# Nanobody design against a GIY-YIG domain-containing protein

The target is a GIY-YIG domain-containing protein from candidate division MSBL1, possibly just one domain of it.

Target sequence: MRGTYTLLIQLSDDIGLKIGSLGEIDFETGAYAYVGSALKNLNKRVERHLREEKNLHWHIDYLLTEAPINEVLYGEGEERKECDIASVLAEKFPSIEGFGASDCQCKSHLFYSKEISVLRKDVTSSYEKVGLQPRTWENG

Starting nanobody, numbered sequentially along the chain: DVQLQESGGGLVQAGGSLRLSCAASGSLVSYRQKGWWRQAPGKEREFVARITRDGDIKLADSVKGRFTISIDSAENTLALQMNRLKPEDTAVYYCFAANYLAYWGQGTQVTVSS

Predicted structure:
């Protein structure tokens, strides 16, 4: 299964983290949406984010050590839609520049809001705008 | 995966105390974070308290000095001692535990009457 996914993440404290090659980044208390795509296997990609990982490779791996995933949204599709979704979200939300975007033209794939419900609503809408049916990932 | 079940909620007068407990199906001490959030009717879920695997404790400003979080590794339970309760503490209280994915309990109602 191919598709695009979004991790809805909740951070309970202001924190500074070293994010791989991006260096030290300050994260505010609130909610974050991380947008990604899986061109081969969406299930395996999402499951990697959900399990504990000792080797930190992606920018998101560093953030997830401190800020747990509250929910995963996804949309199945043959085309890579993560940058299209990121462009829609960039119109409404501040972002962490360069985060998750090392090999694309997007400014960022990590977006912030004080309230997770606001992010969830607009992420859901962004999937629909790019022609995907948003679904909730079932854990366990 | 862990299953969480809250208990100890109820009706209490302002100024009173309650102790919430959260029983877990797997080892709580191994999780990076565990704690409590609450949700009042018509409001966003809000952070209350958490304790990390290393023993670091964070409390929301609104509950500092009144609430205490603790973990009993022998009983495998997480507790929230709530003192000097106020009507604004009325909410459903949810236990959580997380390494990367947060697992939530079903919640327990706390109602503080004036």
């Amino acid at each position: 299964m191919r598709g695009t996914y979004t991790l809805l993440i909740q951070l309970s404290d202001d924190i500074g983290l070293k994010i791989g090659s991006l260096g030290e980044i300050d994260f505010e208390t609130g909610a974050y949406a991380y947008v990604g795509s899986a061109l081969k296997n969406l299930n395996k990609r999402v499951e990697r984010h959900l399990r504990e990982e000792k080797n930190l490779h992606w920018h998101i791996d560093y953030l997830l050590t401190e800020a747990p995933i509250n929910e995963v949204l996804y949309g199945e599709g043959e085309e890579r839609k993560e940058c299209d979704i990121a462009s829609v979200l960039a119109e409404k939300f501040p972002s962490i520049e360069g985060f998750g975007a090392s090999d694309c033209q997007c400014k960022s794939h990590l977006f912030y809001s004080k309230e997770i419900s606001v992010l969830r609503k607009d992420v859901t809408s962004s999937y629909e705008k790019v022609g995907l049916q948003p679904r909730t990932w079932e854990n366990g | 995966d862990v299953q969480l079940q809250e208990s100890g909620g109820g009706l209490v007068q302002a100024g009173g105390s309650l102790r919430l407990s959260c029983a877990a199906s797997g080892s709580l001490v191994s999780y990076r974070q565990k704690g409590w959030w609450r949700q009042a009717p018509g409001k966003e879920r809000e952070f209350v308290a958490r304790i990390t695997r290393d023993g670091d404790i964070k409390l929301a400003d609104s509950v500092k000095g009144r609430f205490t979080i603790s973990i009993d590794s022998a009983e495998n339970t997480l507790a929230l001692q709530m003192n000097r309760l106020k009507p604004e503490d009325t909410a459903v209280y949810y236990c959580f535990a997380a390494n990367y994915l947060a697992y939530w309990g079903q919640g327990t109602q706390v109602t503080v009457s004036s």

All structures and binding effects here are model predictions, so experiments might show something different.

## Design 1: R32L

Q: The starting nanobody is the current lead, though the model cannot place it reliably on the target. What happens when its CDR1 residue Arg32 becomes leucine?

A: The design is inferior by the score. Its placement stays uncertain, so contacts offer no explanation.

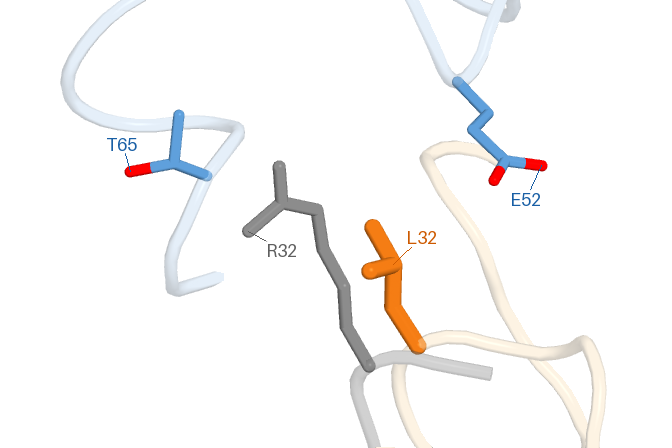
R32L near target Glu52 and Thr65, with the old side chain gray, the new one orange and target residues blue. Each close-up shows one of several predicted models, with close polar atoms joined by dashes; only those that persist from model to model count as bonds in the text.

## Design 2: Y100H

Q: The binder's Tyr100, in CDR3, has no established contacts. How does a smaller, more polar histidine fare?

A: The modelled interface deteriorates. No dependable binding mode appears, and the cause is unclear.

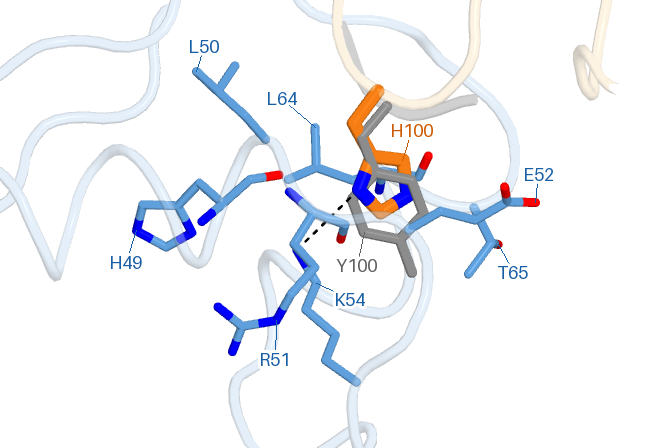
Y100H with target Leu50, Arg51, Glu52 and Leu64.

## Design 3: A102P

Q: Ala102, also in the binder's CDR3, likewise has no known partners. What does proline do here?

A: By the score, it is inferior. Proline restricts the backbone and removes its NH donor, but with the complex still unresolved, that is only a possible cause.

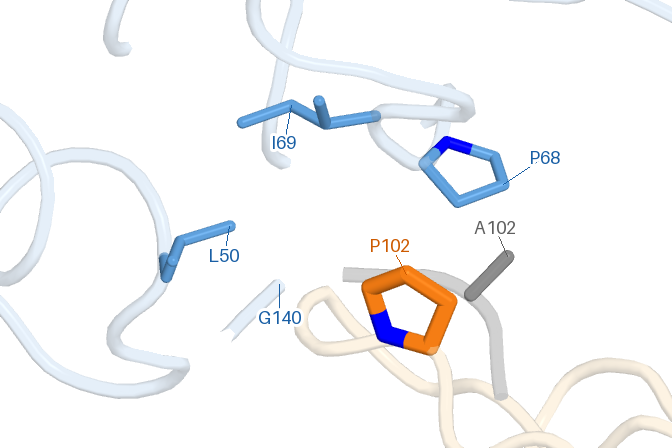
A102P with target Leu50, Pro68 and Ile69.

## Design 4: A102I

Q: What if the same alanine becomes isoleucine, which is larger and branched?

A: The modelled interface improves greatly, and this design becomes the current lead. The nanobody now has a well-defined position. Its Ile102 rests against target Pro68, Ile69 and Asn70, and forms a backbone-to-backbone hydrogen bond with Ile69. Isoleucine probably buries more nonpolar surface than alanine, and its preference for an extended backbone may help it pair with the target's strand.

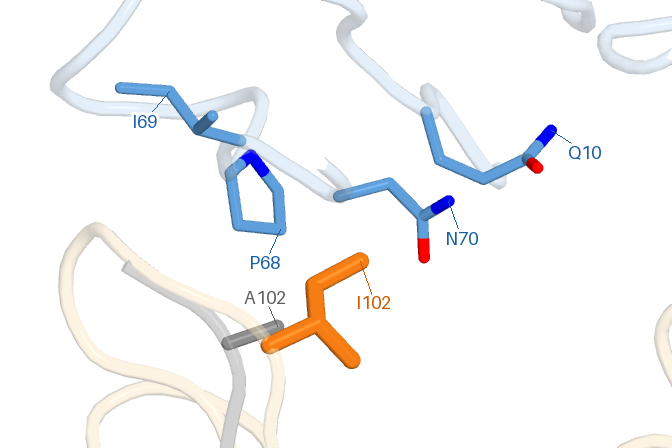
A102I with target Pro68, Ile69 and Asn70.

## Design 5: V29P+S30D+Q33R+N99L

Q: In the binder's CDR1, Val29 and Ser30 make no lasting target contact, while Gln33 hydrogen-bonds to the backbone of target Glu66. CDR3's Asn99 grazes target Glu52 and Pro68. What follows from swapping all four?

A: The result is inferior by the score. Pro29 and Asp30 find no regular partners, Leu99 stays marginal, and Arg33 keeps the hydrogen bond while adding a salt bridge to Glu66. Binder Arg32 also gains a salt bridge with target Glu52, and binder Lys58 a hydrogen bond to the backbone of target Ser12. These gains do not explain the decline, and no single swap can be blamed.

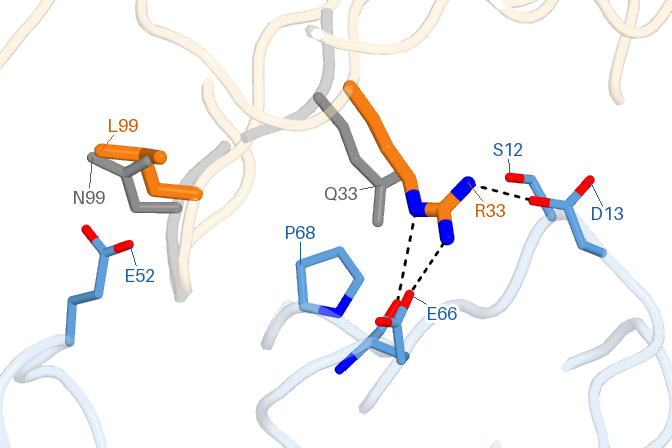
Q33R and N99L with target Glu52, Glu66 and Pro68.

## Design 6: Q33R

Q: The lead's Gln33 bonds to the backbone of target Glu66. How does arginine do on its own?

A: The modelled interface deteriorates sharply, and the model loses track of where the nanobody sits. Arginine can reach Glu66, as design 5 shows, but its extra length or charge may suit this spot less well than glutamine's neutral amide.

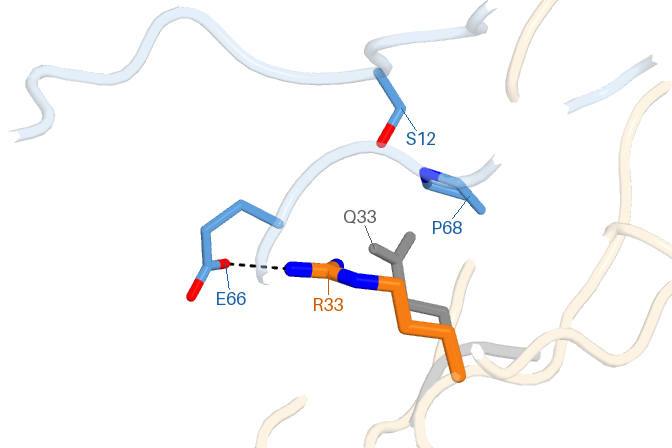
Q33R with target Ser12, Glu66 and Pro68.

## Design 7: R32M+R53Y+N99G+Y100F

Q: Binder Arg32 leans on target Thr65 and bonds to its backbone, CDR2's Arg53 forms a salt bridge with target Glu52, and Asn99 lies at the fringe. Binder Tyr100 contacts target Leu50, Arg51, Glu52, Lys54 and Leu64, and pairs backbones with Ile69. What comes of replacing them together?

A: This design is far inferior by the score and has no reliable placement. Losing two arginines beside an acidic residue is a plausible cause, though the added glycine or the missing tyrosine hydroxyl could also matter.

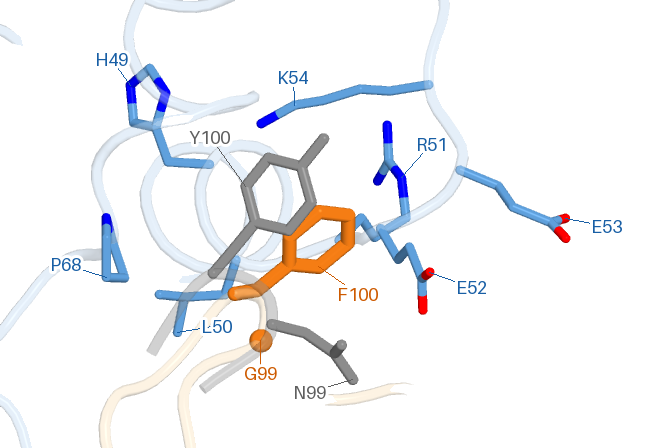
Y100F and N99G, overlaid on the lead's pose, with target Leu50, Arg51, Glu52 and Pro68.

## Design 8: Y100M

Q: Binder Tyr100 spans the target from Leu50 and Leu64 to Lys54. What does a slim, flexible methionine do in its place?

A: The modelled interface improves, making this the current lead. Met100 gives up Lys54 but keeps Leu50, Arg51, Glu52, Leu64 and the backbone bond to Ile69. Binder Arg32 now also lies against target Glu52. Methionine may mould itself to the two leucines more easily than a rigid ring does.

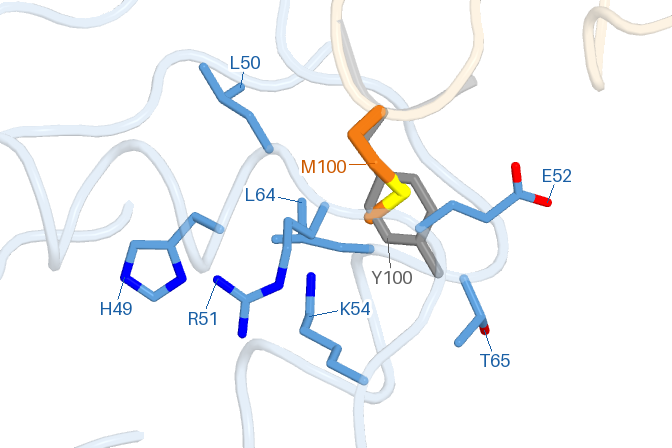
Y100M with target Leu50, Arg51, Glu52, Lys54 and Leu64.

## Design 9: M100K

Q: The binder's Met100 touches both target leucines, along with Arg51 and Glu52. How does lysine, similar in shape but positively charged, compare?

A: It is far inferior by the score. Lys100 retains the leucines and the Ile69 bond, and engages Glu52 through a salt bridge and a hydrogen bond from its own backbone. However, its Arg51 contact disappears, binder Arg32 no longer rests on target Thr65, and binder Arg53 loses its salt bridge to Glu52. Lysine seems to compete for a partner already in use while bringing charge into a partly nonpolar site.

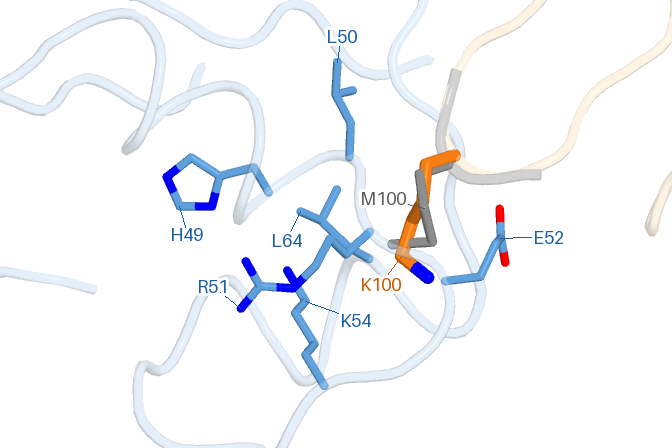
M100K with target Leu50, Arg51, Glu52 and Leu64.

## Design 10: R50D+L101F+I102S+Y103W

Q: In the binder, CDR2's Arg50 brushes target Asp13. Leu101 meets target Leu50, Ile69 and Asn139, Ile102 lies along Pro68 to Asn70, and Tyr103 hydrogen-bonds to Asn139. What happens when all four change?

A: The modelled interface deteriorates severely, leaving no trustworthy pose. Serine removes the nonpolar bulk that helped in design 4, and aspartate could repel Asp13. The larger rings may also crowd the site, but these effects cannot be separated.

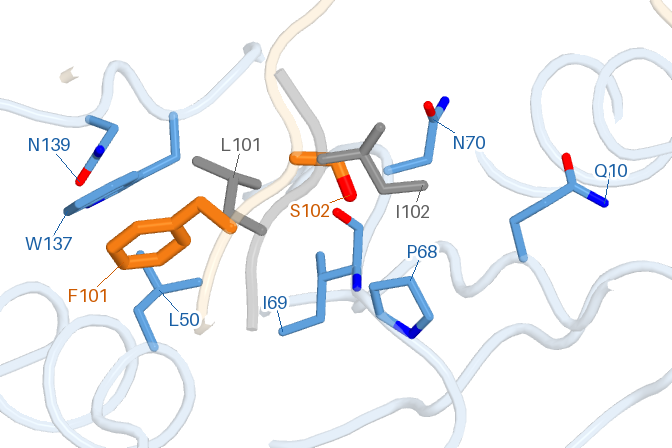
L101F and I102S, overlaid on the lead's pose, with target Leu50, Pro68, Ile69 and Asn139.

## Design 11: Q33K

Q: Binder Gln33 donates a hydrogen bond to the backbone of target Glu66. What about lysine as the donor?

A: By the score it is far inferior, and the binding position becomes uncertain. As with arginine, being near a glutamate does not seem enough to make a positive charge useful here.

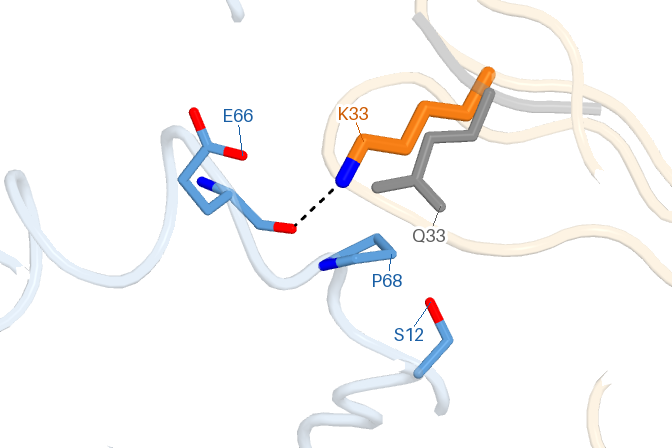
Q33K with target Ser12, Glu66 and Pro68.

## Design 12: D54G

Q: Asp54, in the binder's CDR2, has no persistent target contact. What is the effect of removing its side chain?

A: The modelled interface is essentially unchanged, and the lead keeps aspartate. Gly54 has no steady partner either, which probably explains the indifference.

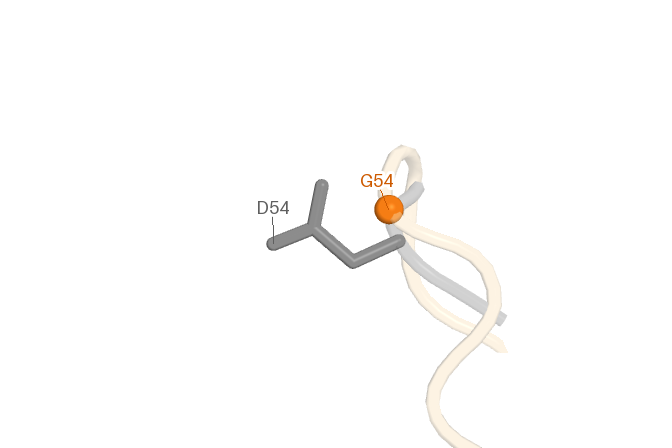
D54G, with no target residue near enough to draw.

## Design 13: R50L+R53W+L101E+I102V

Q: Binder Arg50 skims target Asp13, and Arg53 pairs with target Glu52. Binder Leu101 and Ile102 both contact target Ile69 and its surroundings. How does this set of swaps fare?

A: It proves far inferior by the score, with no settled pose. Tryptophan cannot form the salt bridge, glutamate puts charge where leucine met nonpolar residues, and valine offers less surface than isoleucine. Any of these could contribute.

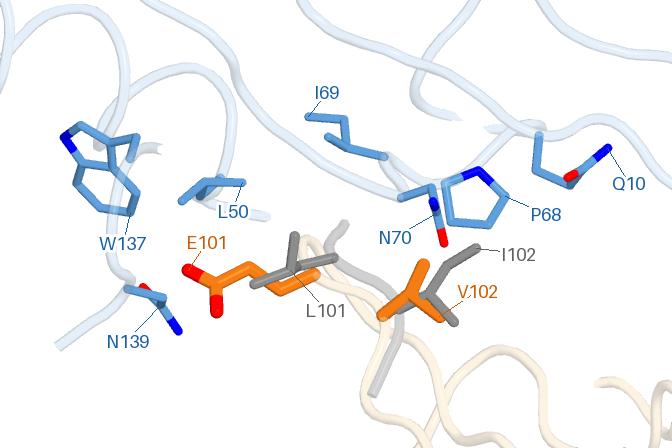
L101E and I102V, overlaid on the lead's pose, with target Leu50, Pro68, Ile69 and Asn70.

## Design 14: Q33N

Q: Binder Gln33 reaches the backbone of target Glu66 with its amide. What happens with asparagine, the same amide on a shorter arm?

A: The modelled interface deteriorates markedly. Asn33 holds no consistent contact with the target, so it is probably too short. Together with the arginine and lysine results, this suggests that both reach and neutrality matter.

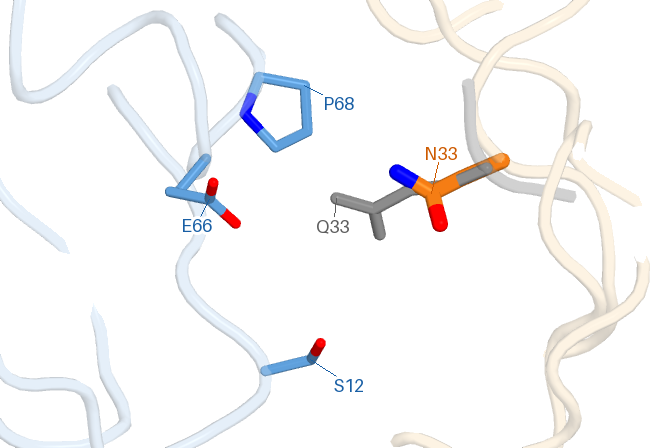
Q33N with target Ser12, Glu66 and Pro68.

## Design 15: Y31F

Q: CDR1's Tyr31 makes no sustained contact with the target. What does deleting its hydroxyl do?

A: The design is about level by the score, and the lead keeps tyrosine. Phe31 also stays clear of the target, so the hydroxyl appears to contribute little.

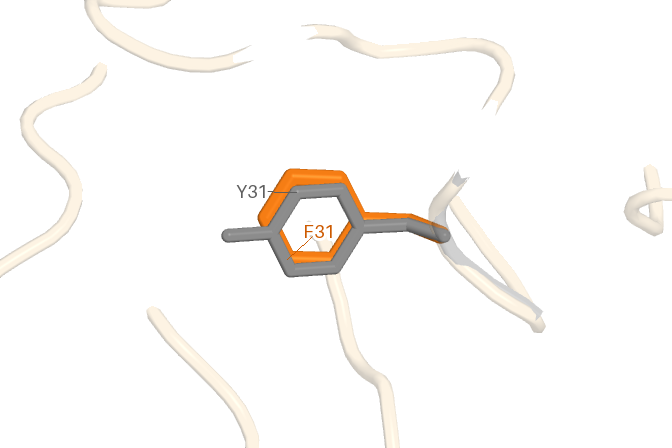
Y31F, with no target residue within drawing range.

## Design 16: R32L+A98M+N99W+M100Q

Q: Binder Arg32 contacts target Glu52 and Thr65 and bonds to the backbones of Leu64 and Thr65. In CDR3, Ala98 sits against target Pro68, Asn99 is peripheral, and Met100 meets target Leu50 and Leu64. What results from swapping these four?

A: The modelled interface deteriorates heavily, and the nanobody can no longer be placed with confidence. Leucine cannot make arginine's side-chain hydrogen bonds, glutamine is more polar than methionine, and the bulk at 98 and 99 may not fit. Which matters most is unknown.

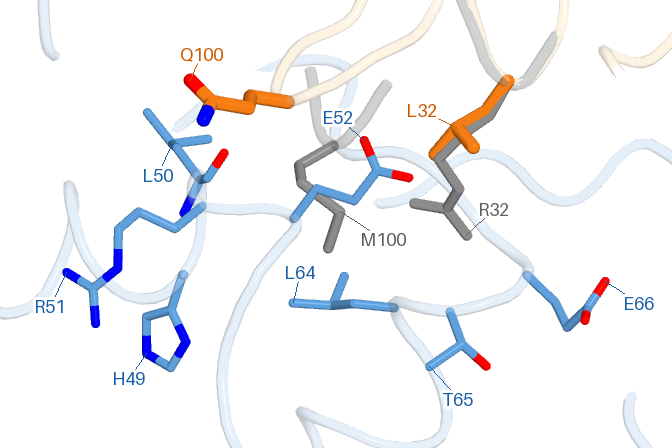
M100Q and R32L, overlaid on the lead's pose, with target Leu50, Glu52, Leu64 and Thr65.

## Design 17: D54G+N99G+M100Y+I102A

Q: Binder Asp54 is free of regular contacts and Asn99 nearly so, while Met100 and Ile102 both pair with the backbone of target Ile69. What if the first two become glycine and the others return to their starting residues?

A: This design is far inferior by the score, and its pose is undetermined. It undoes two swaps that each helped alone, which likely accounts for much of the drop. The part played by Gly99 is unknown.

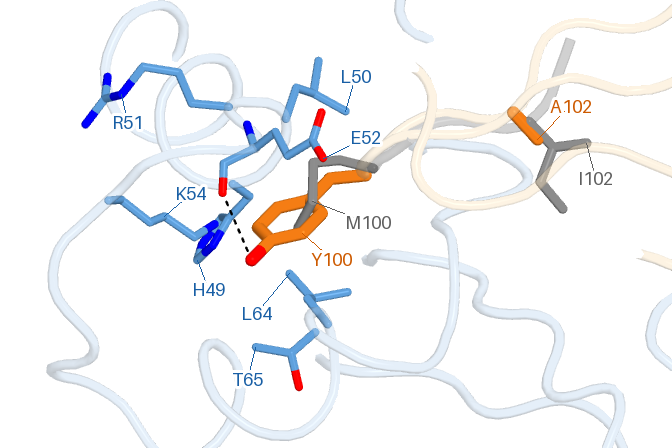
M100Y and I102A with target Leu50, Arg51, Glu52 and Leu64.

## Design 18: D54G+D56T+N99H+Y103H

Q: The binder's Asp54 and Asp56 lack stable target contacts, Asn99 lightly touches target Glu52 and Pro68, and Tyr103 hydrogen-bonds to target Asn139. How do these four swaps fare together?

A: The modelled interface improves, and the design becomes the current lead. His99 hydrogen-bonds to Glu52, while His103 loses the Asn139 bond and, like Gly54 and Thr56, has no regular partner. The new bond may help, as may shedding negative charge near an acidic surface. Only D54G has been tested alone, with little effect, so no single swap earns the credit.

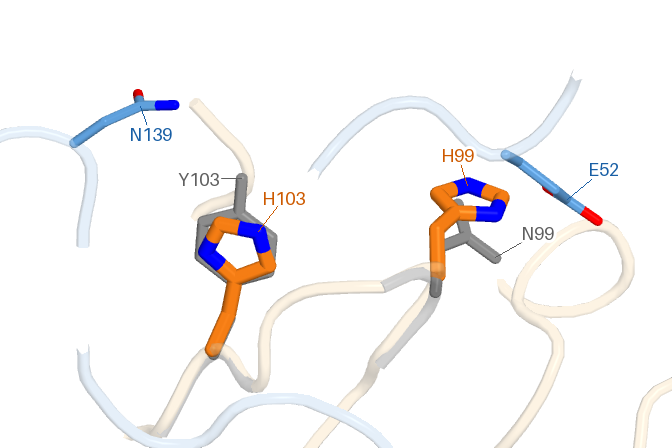
N99H and Y103H with target Glu52 and Asn139.

## The resulting nanobody

Design 18 is the best overall, carrying D54G+D56T+N99H+Y100M+A102I+Y103H. It is far superior to the start by the score, and its interface is predicted with confidence.

Final sequence: DVQLQESGGGLVQAGGSLRLSCAASGSLVSYRQKGWWRQAPGKEREFVARITRGGTIKLADSVKGRFTISIDSAENTLALQMNRLKPEDTAVYYCFAAHMLIHWGQGTQVTVSS

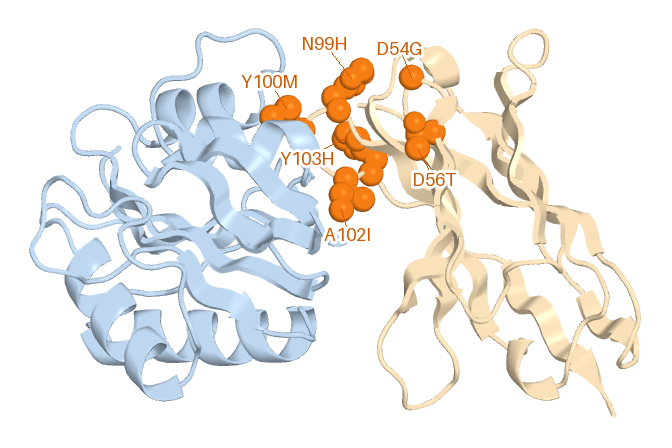
The whole final complex, with the target pale blue, the binder pale orange and side chains that differ from the start as orange spheres.

## What this target wants from a binder

The predictions favor a CDR3 that pairs its backbone with target Ile69 through positions 100 and 102, and presents nonpolar side chains there. Flexible Met100 suits target Leu50 and Leu64, and branched Ile102 suits Pro68 to Asn70. Binder Leu101 and Ala98 extend this patch, though neither is tested alone.

Around that core, the favored design uses polar partners. Binder Gln33 reaches the backbone of target Glu66, Arg32 bonds to the backbone of Thr65, and Arg53 and His99 engage Glu52. Binder Arg50 and Lys58 form salt bridges with target Asp13. The unchanged framework adds Trp37 against target Gln10, Phe47 against Ser12 and Trp104 bonded to Asn70, while its Glu44 bonds to Ser117 but sits near the like-charged Glu115.

Binder positions 31 and 54 appear tolerant of the swaps tried. The predictions argue against shortening or charging position 33, putting lysine at 100, shrinking 102, or replacing several contact residues at once. They also warn against trusting a new salt bridge that displaces existing contacts.